Q: The target is a DUF600 family protein from Pseudomonadota: MVTQDFDLLKQIFELIDSGIVGGYDSFIYEVEVGIGCMEAELTVKKNGVESTDAETDFDSFLIFDLVEQLKENAVRRGEGWHSFVMSYHQGESVKTKFKH

The starting design is a 91-residue minibinder: DVLREVLRRLLAHDGPSEFIMEITEEEYNALLELLESYAGEVKNGQEVDVEEHIKELARRSGRTLKRKIKKMSLREKDGKYYAVVIFREIQ

Modelled complex:
């Protein structure tokens, strides 16, 4: 993980973690970024049940703003990723994978 | 028509449940007028339930919706304008 991105990724994680109303055993947050746009899907697993319709109270625009900053940092480094996946299982490490 | 093009883009969307897009100021103003005709004064970032409006639009056009548009909000930040759209699958 690049040091420059750490705080942004931490903030994204914290928004999702605190924003899954019913709690979770694990989640996967998938993001696609285009010019001036973002598409995202949150998959929550709890007690063996997966859902893409879990109730959330996080502000998607705040996540978008953080993602745009991540992208700006990457562009300044000469990188061109267009998507990333954040995944987390309770009691484990947050994993982030970027795709170019 | 400005609204027609924005709605065409939204109706073509069949991907993830959250979609945020930058829009022009003209599109923002047209969408704001539409949302305010439905809900009264709409503030920056205020979510508006648009599901019934979109259902009526589809009914009048004889179309079956692929995704239900549940909520929409509009944001202005740093001189740029955005639409935030939430889709949900329902039973």
């Amino acid at each position: 993980m690049v040091t420059q991105d750490f705080d942004l990724l931490k903030q994204i994680f914290e928004l999702i973690d605190s924003g899954i109303v019913g709690g979770y055993d694990s989640f996967i947050y998938e993001v696609e970024v285009g010019i001036g746009c973002m598409e995202a899907e949150l998959t929550v697993k709890k007690n063996g049940v997966e859902s893409t319709d879990a109730e959330t109270d996080f502000d998607s625009f705040l996540i978008f703003d953080l993602v745009e900053q991540l992208k700006e940092n990457a562009v300044r480094r000469g990188e061109g990723w267009h998507s990333f996946v954040m995944s987390y299982h309770q009691g484990e490490s947050v994993k982030t994978k970027f795709k170019h | 028509d400005v609204l027609r093009e924005v709605l065409r883009r939204l109706l073509a969307h069949d991907g993830p449940s959250e979609f945020i897009m930058e829009i022009t100021e003209e599109e923002y103003n047209a969408l704001l007028e539409l949302l305010e005709s439905y809900a009264g004064e709409v503030k920056n970032g205020q979510e508006v339930d648009v599901e019934e409006h979109i259902k009526e639009l589809a009914r009048r056009s004889g179309r079956t919706l692929k995704r239900k548009i549940k909520k929409m909000s509009l944001r202005e930040k740093d001189g740029k304008y955005y639409a935030v759209v939430i889709f949900r699958e329902i039973q």

Where do they meet?

A: The binder's first strand pairs, backbone to backbone, with the target's G36, M38 and A40. Beside that strand, a target helix presents S60, F61, F64 and D65, and an acidic target loop lies nearby. All structures here are computed, and each edit's effect is inferred from the predicted interface, not measured. Each round edits the parent, meaning the best design so far.

Q: Round 1 makes R75->L and E89->I. R75 forms a salt bridge with target D59 and rests on target F61, while E89 grazes target D53. True or false: the variant is predicted to bind less tightly than the parent.

A: True, predicted binding weakens, so the parent stays. L75 keeps target F61 but loses the bridge, I89 grazes target T52, and binder S17 loses its hydrogen bonds to target E41. The missing charge at 75 may matter, but neither edit is isolated.

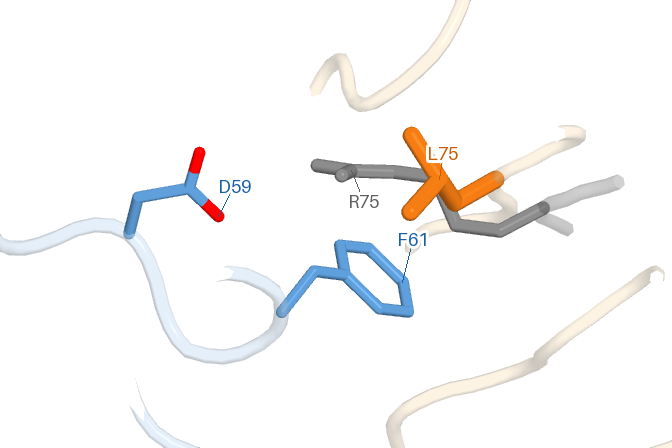
R75->L beside target D59 and F61, with the old side chain gray, the new one orange and target residues blue. Each close-up shows one of several predicted models, with close polar atoms joined by dashes; the discussion ignores those that don't recur across predictions.

Q: Round 2 makes P16->V, in the loop before the first strand, where proline lies against target E39, A40 and E41. Can this variant out-bind the parent?

A: Yes, by a large predicted margin, and it becomes the parent. V16 touches only target E39, but its neighbors adjust: H13 hydrogen-bonds to target E39, S17 trades a bond to target E41 for one to the backbone of target L42, and F19 meets target C37. Valine favors an extended backbone and probably lets the strand settle better than rigid proline does.

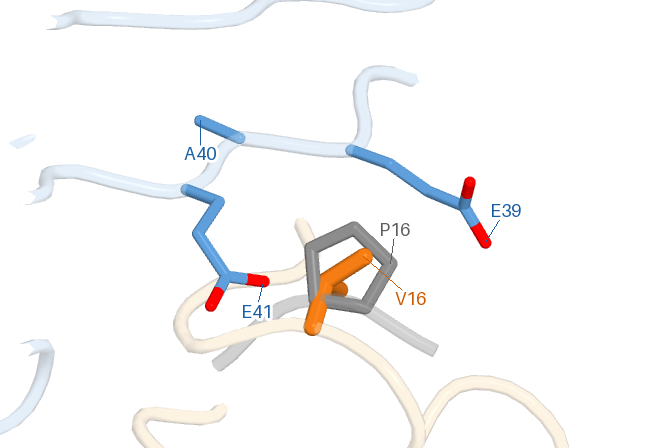
P16->V with target E39, A40 and E41.

Q: Round 3 makes R67->K and R75->F. Loop residue R67 pairs with target E41, and R75 contacts target D59 and F61. Is that a gain or a loss for binding?

A: A predicted loss, and both are dropped. K67 hardly reaches target E41, and F75 keeps only target F61. Two salt bridges disappear, which plausibly explains the decline.

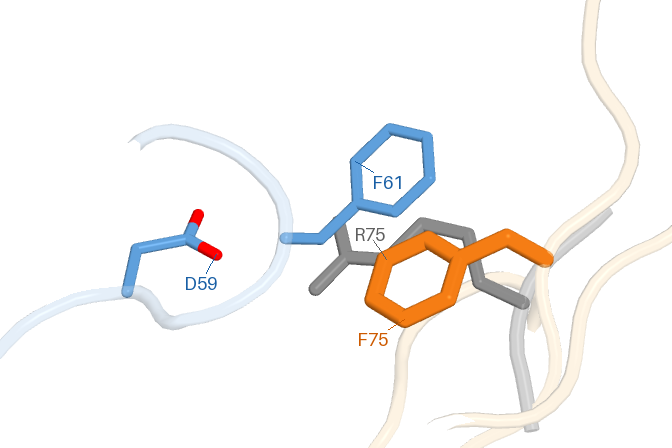
R75->F with target D59 and F61.

Q: Round 4 makes E18->Y and M21->R in the first strand. E18 pairs with the backbone of target A40 and hydrogen-bonds to target S60, and M21 lies on target C37. True or false: modelled binding is weaker than the parent's.

A: True, it is modelled as far weaker, and neither is kept. Y18 retains the backbone pairing but loses the bond to target S60, while R21 still touches target C37. That lost bond or tyrosine's bulk could be responsible, though R21 may contribute.

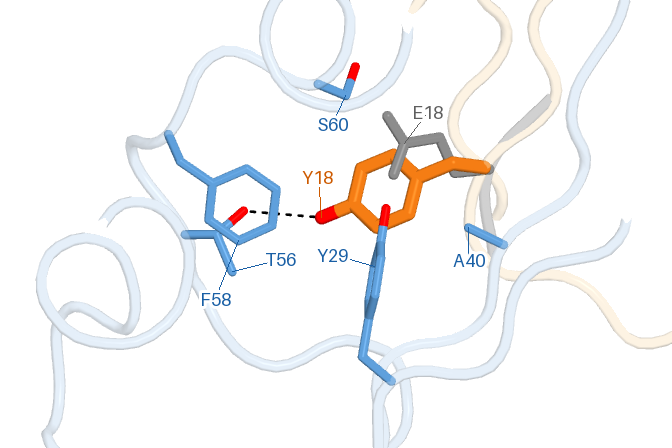
E18->Y with target Y29, A40, T56, F58 and S60.

Q: Round 5 makes I20->V and R88->P. I20 pairs with the backbone of target M38 and nestles against target S60 and F64. R88, in the third strand, brushes target D53. Can the variant out-bind the parent?

A: No, it is predicted to fall short and is set aside. V20 loses target S60. P88 still brushes target D53, but binder E89 loses its backbone bond to that residue. The shorter side chain and a proline in a strand are both plausible costs.

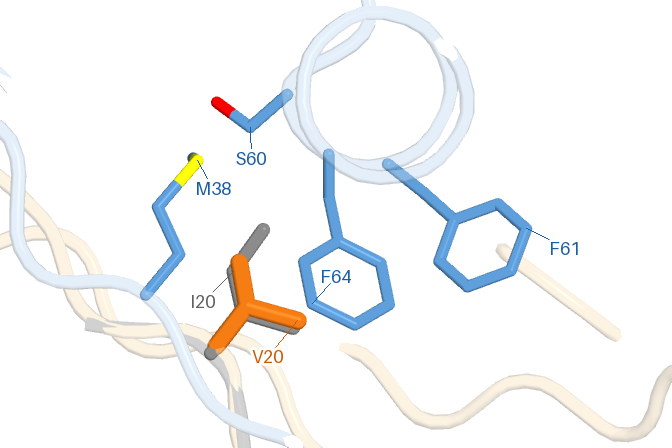
I20->V with target M38, S60, F61 and F64.

Q: Round 6 makes S73->A and V84->L, in the second and third strands. S73 has no stable target contact, and V84 only skims target S60. Gain or loss?

A: A predicted gain, and both carry forward. A73 meets target F61, and L84 presses against target S60 and F61. Binder I20 also reaches target F61, while R75 switches its salt bridge from target D59 to D65. Together the edits seem to build a better nonpolar seat for the aromatic ring.

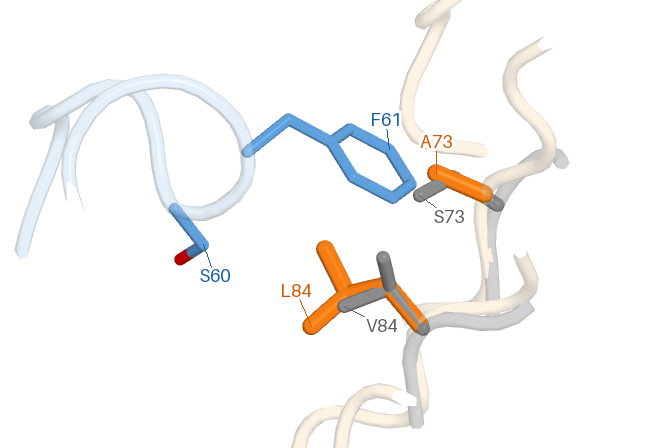
V84->L and S73->A with target S60 and F61.

Q: Round 7 makes G15->N, at a loop glycine that grazes target E41. True or false: the variant is expected to bind less tightly.

A: False; predicted binding is roughly equal, and the parent stays. N15 makes only glancing contact with target E39 and E41, probably too little to matter.

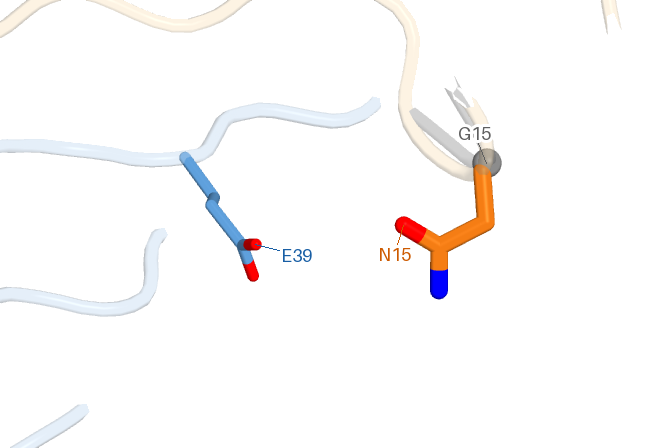
G15->N with target E39.

Q: Round 8 makes I20->E. Besides pairing with target M38, I20 now touches target S60, F61 and F64. Can this variant out-bind the parent?

A: No, it falls far short in the prediction, so isoleucine stays. E20 keeps the backbone pairing and both rings but loses target S60, and binder Y82 loses target F64. The likely penalty is burying a charge among aromatic side chains, which cannot replace the water it gives up.

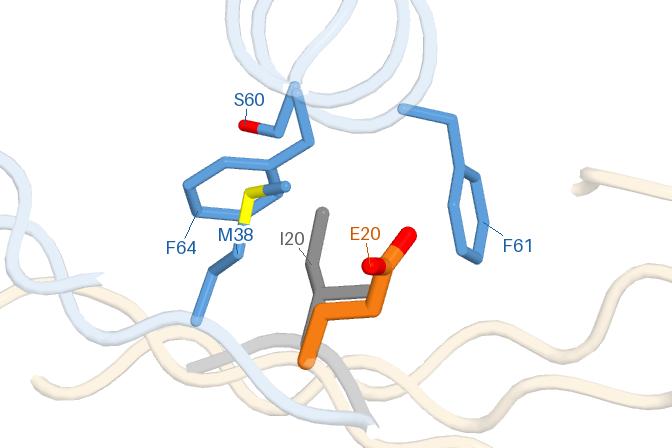
I20->E with target M38, S60, F61 and F64.

Q: Round 9 makes I20->M and R75->K. I20 has those same contacts, and R75 lies on target F61 while bridging to target D65. Is this a gain or a loss?

A: A computed loss, and neither is kept. M20 loses target S60, K75 loses the bridge, and binder Y82 again leaves target F64. The edits preserve nonpolar character and charge respectively, so shape appears to matter at one or both positions.

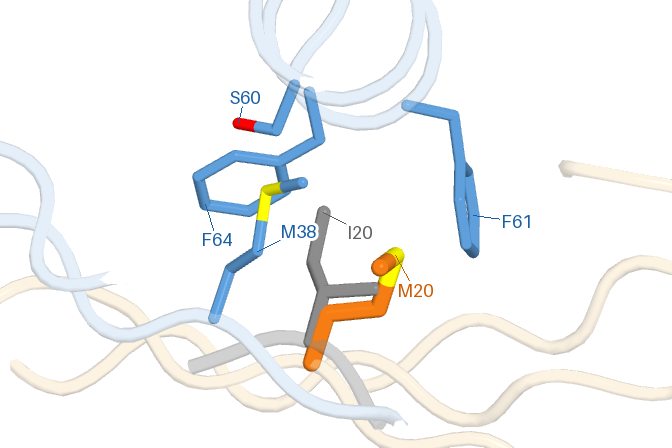
I20->M with target M38, S60, F61 and F64.

Q: Round 10 makes S17->L and R75->L. S17, opening the first strand, hydrogen-bonds with target A40, E41 and L42, and R75 contacts target F61 and D65. True or false: predicted binding weakens.

A: True, the prediction is weaker, and the parent stands. L17 keeps its backbone bonds and leans on target E41 and L42, but has no hydroxyl to bond with them. L75 loses target D65. Nonpolar contact apparently fails to replace these polar links.

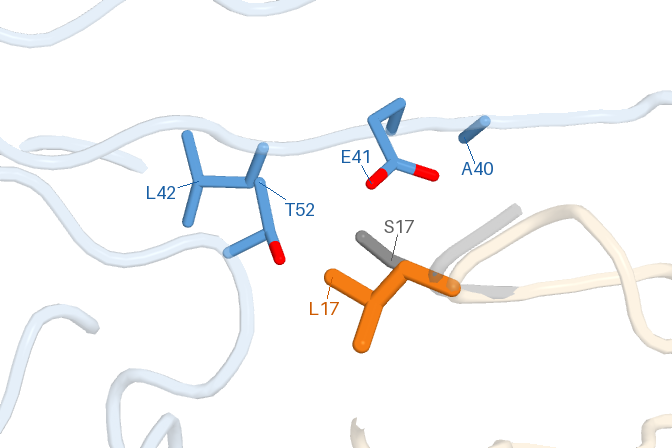
S17->L with target A40, E41, L42 and T52.

Q: Round 11 makes I20->T and R75->N, where I20 sits against target S60, F61 and F64 and R75 against target F61 and D65. Can this pair out-bind the parent?

A: No, it is modelled to fall short and is dropped. T20 loses target S60 and N75 loses the salt bridge, although binder S17 and E89 pick up target T52. Smaller, polar threonine and uncharged asparagine probably suit the target helix less well.

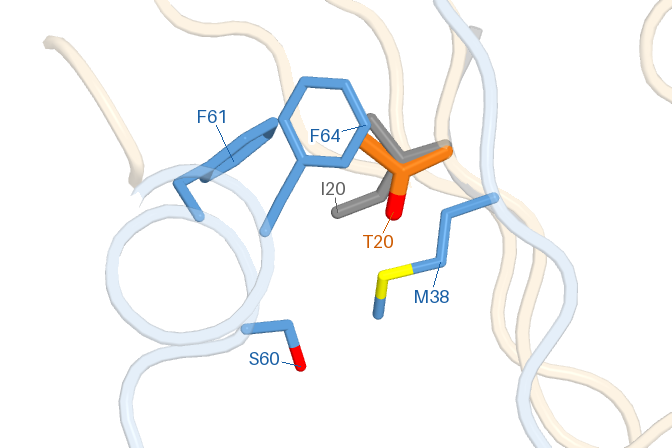
I20->T with target M38, S60, F61 and F64.

Q: Round 12 makes M21->G and R88->K. In this parent M21 only skims target G36 and C37, and R88 skims target D53. Gain or loss?

A: Seemingly neither; the prediction is a wash, and the parent stays. G21 keeps the faint contacts, K88 settles against target D53, and binder K70 bridges to target E55. These additions may be worth little, or may offset a cost of glycine in a strand.

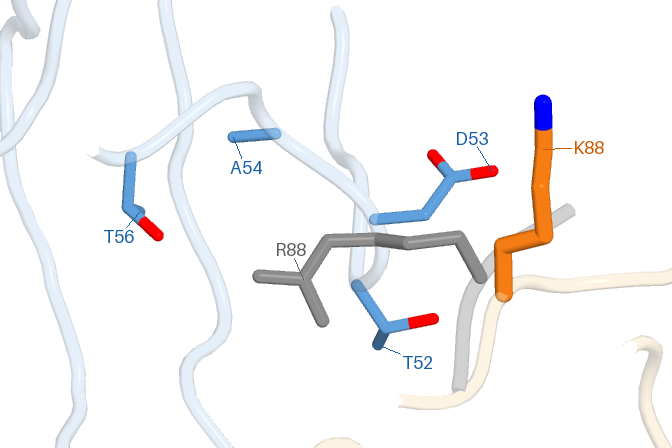
R88->K with target T52, D53, A54 and T56.

Q: Round 13 makes H13->N and A73->G. H13, in the first helix, hydrogen-bonds to target E39, and A73 touches target F61. True or false: the variant is predicted to bind less tightly.

A: True, computed binding drops, and neither carries forward. N13 scarcely reaches target E39, and G73 scarcely reaches target F61. The lost hydrogen bond, the lost methyl group or both could account for it.

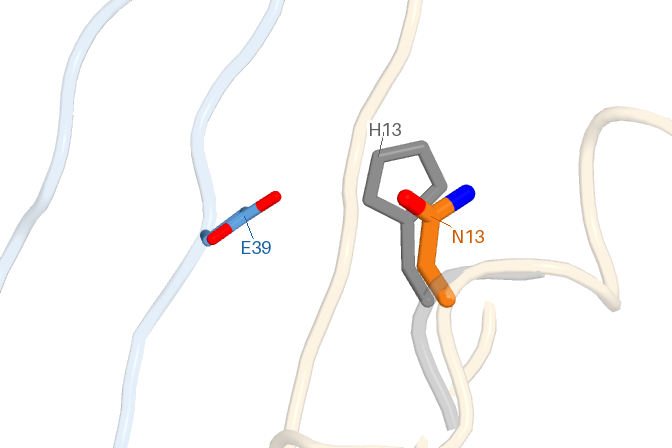
H13->N with target E39.

Q: Round 14 makes I54->W in the binder's third helix and K70->Y in its second strand. Neither old residue contacts the target consistently. Can the variant out-bind the parent?

A: Yes, it is predicted to, and it becomes the parent. Y70 lies against target E55 and hydrogen-bonds to it, binder K71 gains a salt bridge to the same residue, and binder R88 bonds to the backbone of target D53. A fuller grip on the acidic loop is the likely reason. W54 has no lasting target contact, but an indirect contribution cannot be excluded.

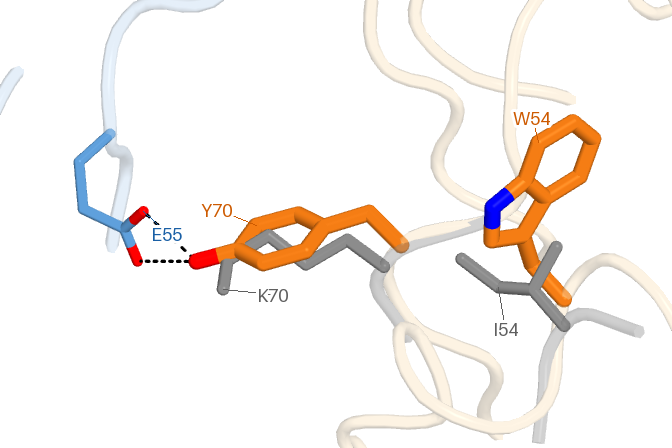
K70->Y and I54->W with target E55.

Q: Round 15 makes G15->H and K71->R. G15 grazes target E41, and K71 bridges to target E55. Is that a gain or a loss?

A: Neither, as modelled, so the parent stays. H15 hydrogen-bonds to target E39 and R71 keeps the bridge, while binder Y70 lies less snugly on target E55. The differences may cancel or simply be minor.

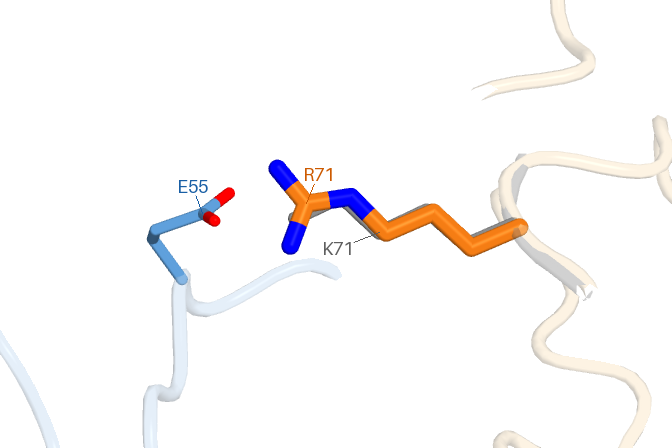
K71->R with target E55.

Q: Round 16 makes F19->M and R67->L. F19, in the first strand, covers target C37, M38 and E39, and R67 bridges to target E41. True or false: expected binding is weaker than the parent's.

A: True, it is predicted to be weaker, and both are dropped. M19 keeps only target E39, L67 has no stable target contact, and binder S17 loses its hydrogen bonds to target E41. Both edits plausibly loosen the hold on the target strand, in unknown shares.

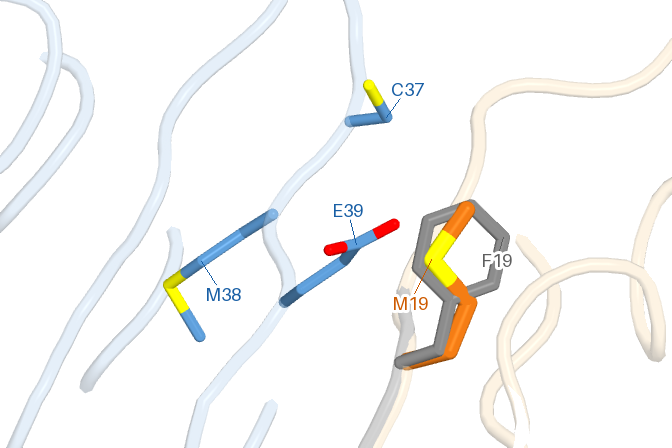
F19->M with target C37, M38 and E39.

Q: Which design ranks best overall?

A: The round 14 variant, carrying P16->V, I54->W, K70->Y, S73->A and V84->L. It is predicted to bind far better than the start, and its interface is modelled with confidence.

Its sequence is: DVLREVLRRLLAHDGVSEFIMEITEEEYNALLELLESYAGEVKNGQEVDVEEHWKELARRSGRTLKRKIYKMALREKDGKYYALVIFREIQ

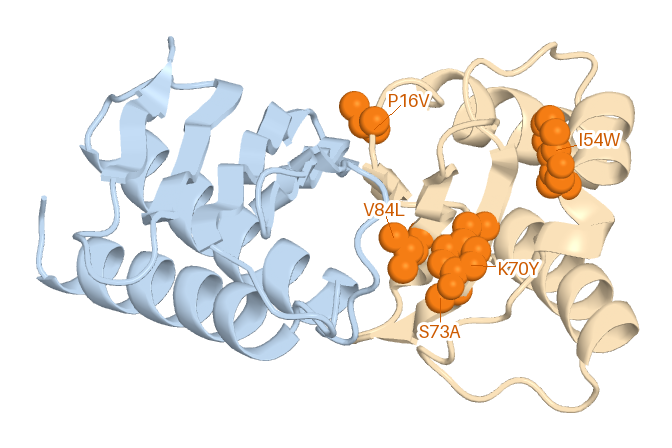
The whole final complex, with the target pale blue, the binder pale orange and side chains that differ from the start as orange spheres.

Q: What does this target want from a binder?

A: The predictions favor a strand, binder positions 17 to 22, paired with the target's backbone and preceded by valine rather than proline at 16. They favor hydrogen-bonding side chains at H13, S17 and E18, and an aromatic ring at F19.

Against the target's F61 and F64, they favor a close-fitting nonpolar surface made from the binder's I20, A73, Y82 and L84. Around it, they favor partners for the target's acids: binder R67 for E41, binder R75 and K77 for D65, and binder Y70, K71 and R88 for the loop bearing D53 and E55.

The clearest things to avoid are proline at 16 and a negative charge at 20, each isolated by a single edit. Every other variant replacing I20 or R75 also ranks lower, as do those removing polar bonds from 13, 17, 18 or 67, although paired edits blur the blame. Binder position 15 appears tolerant.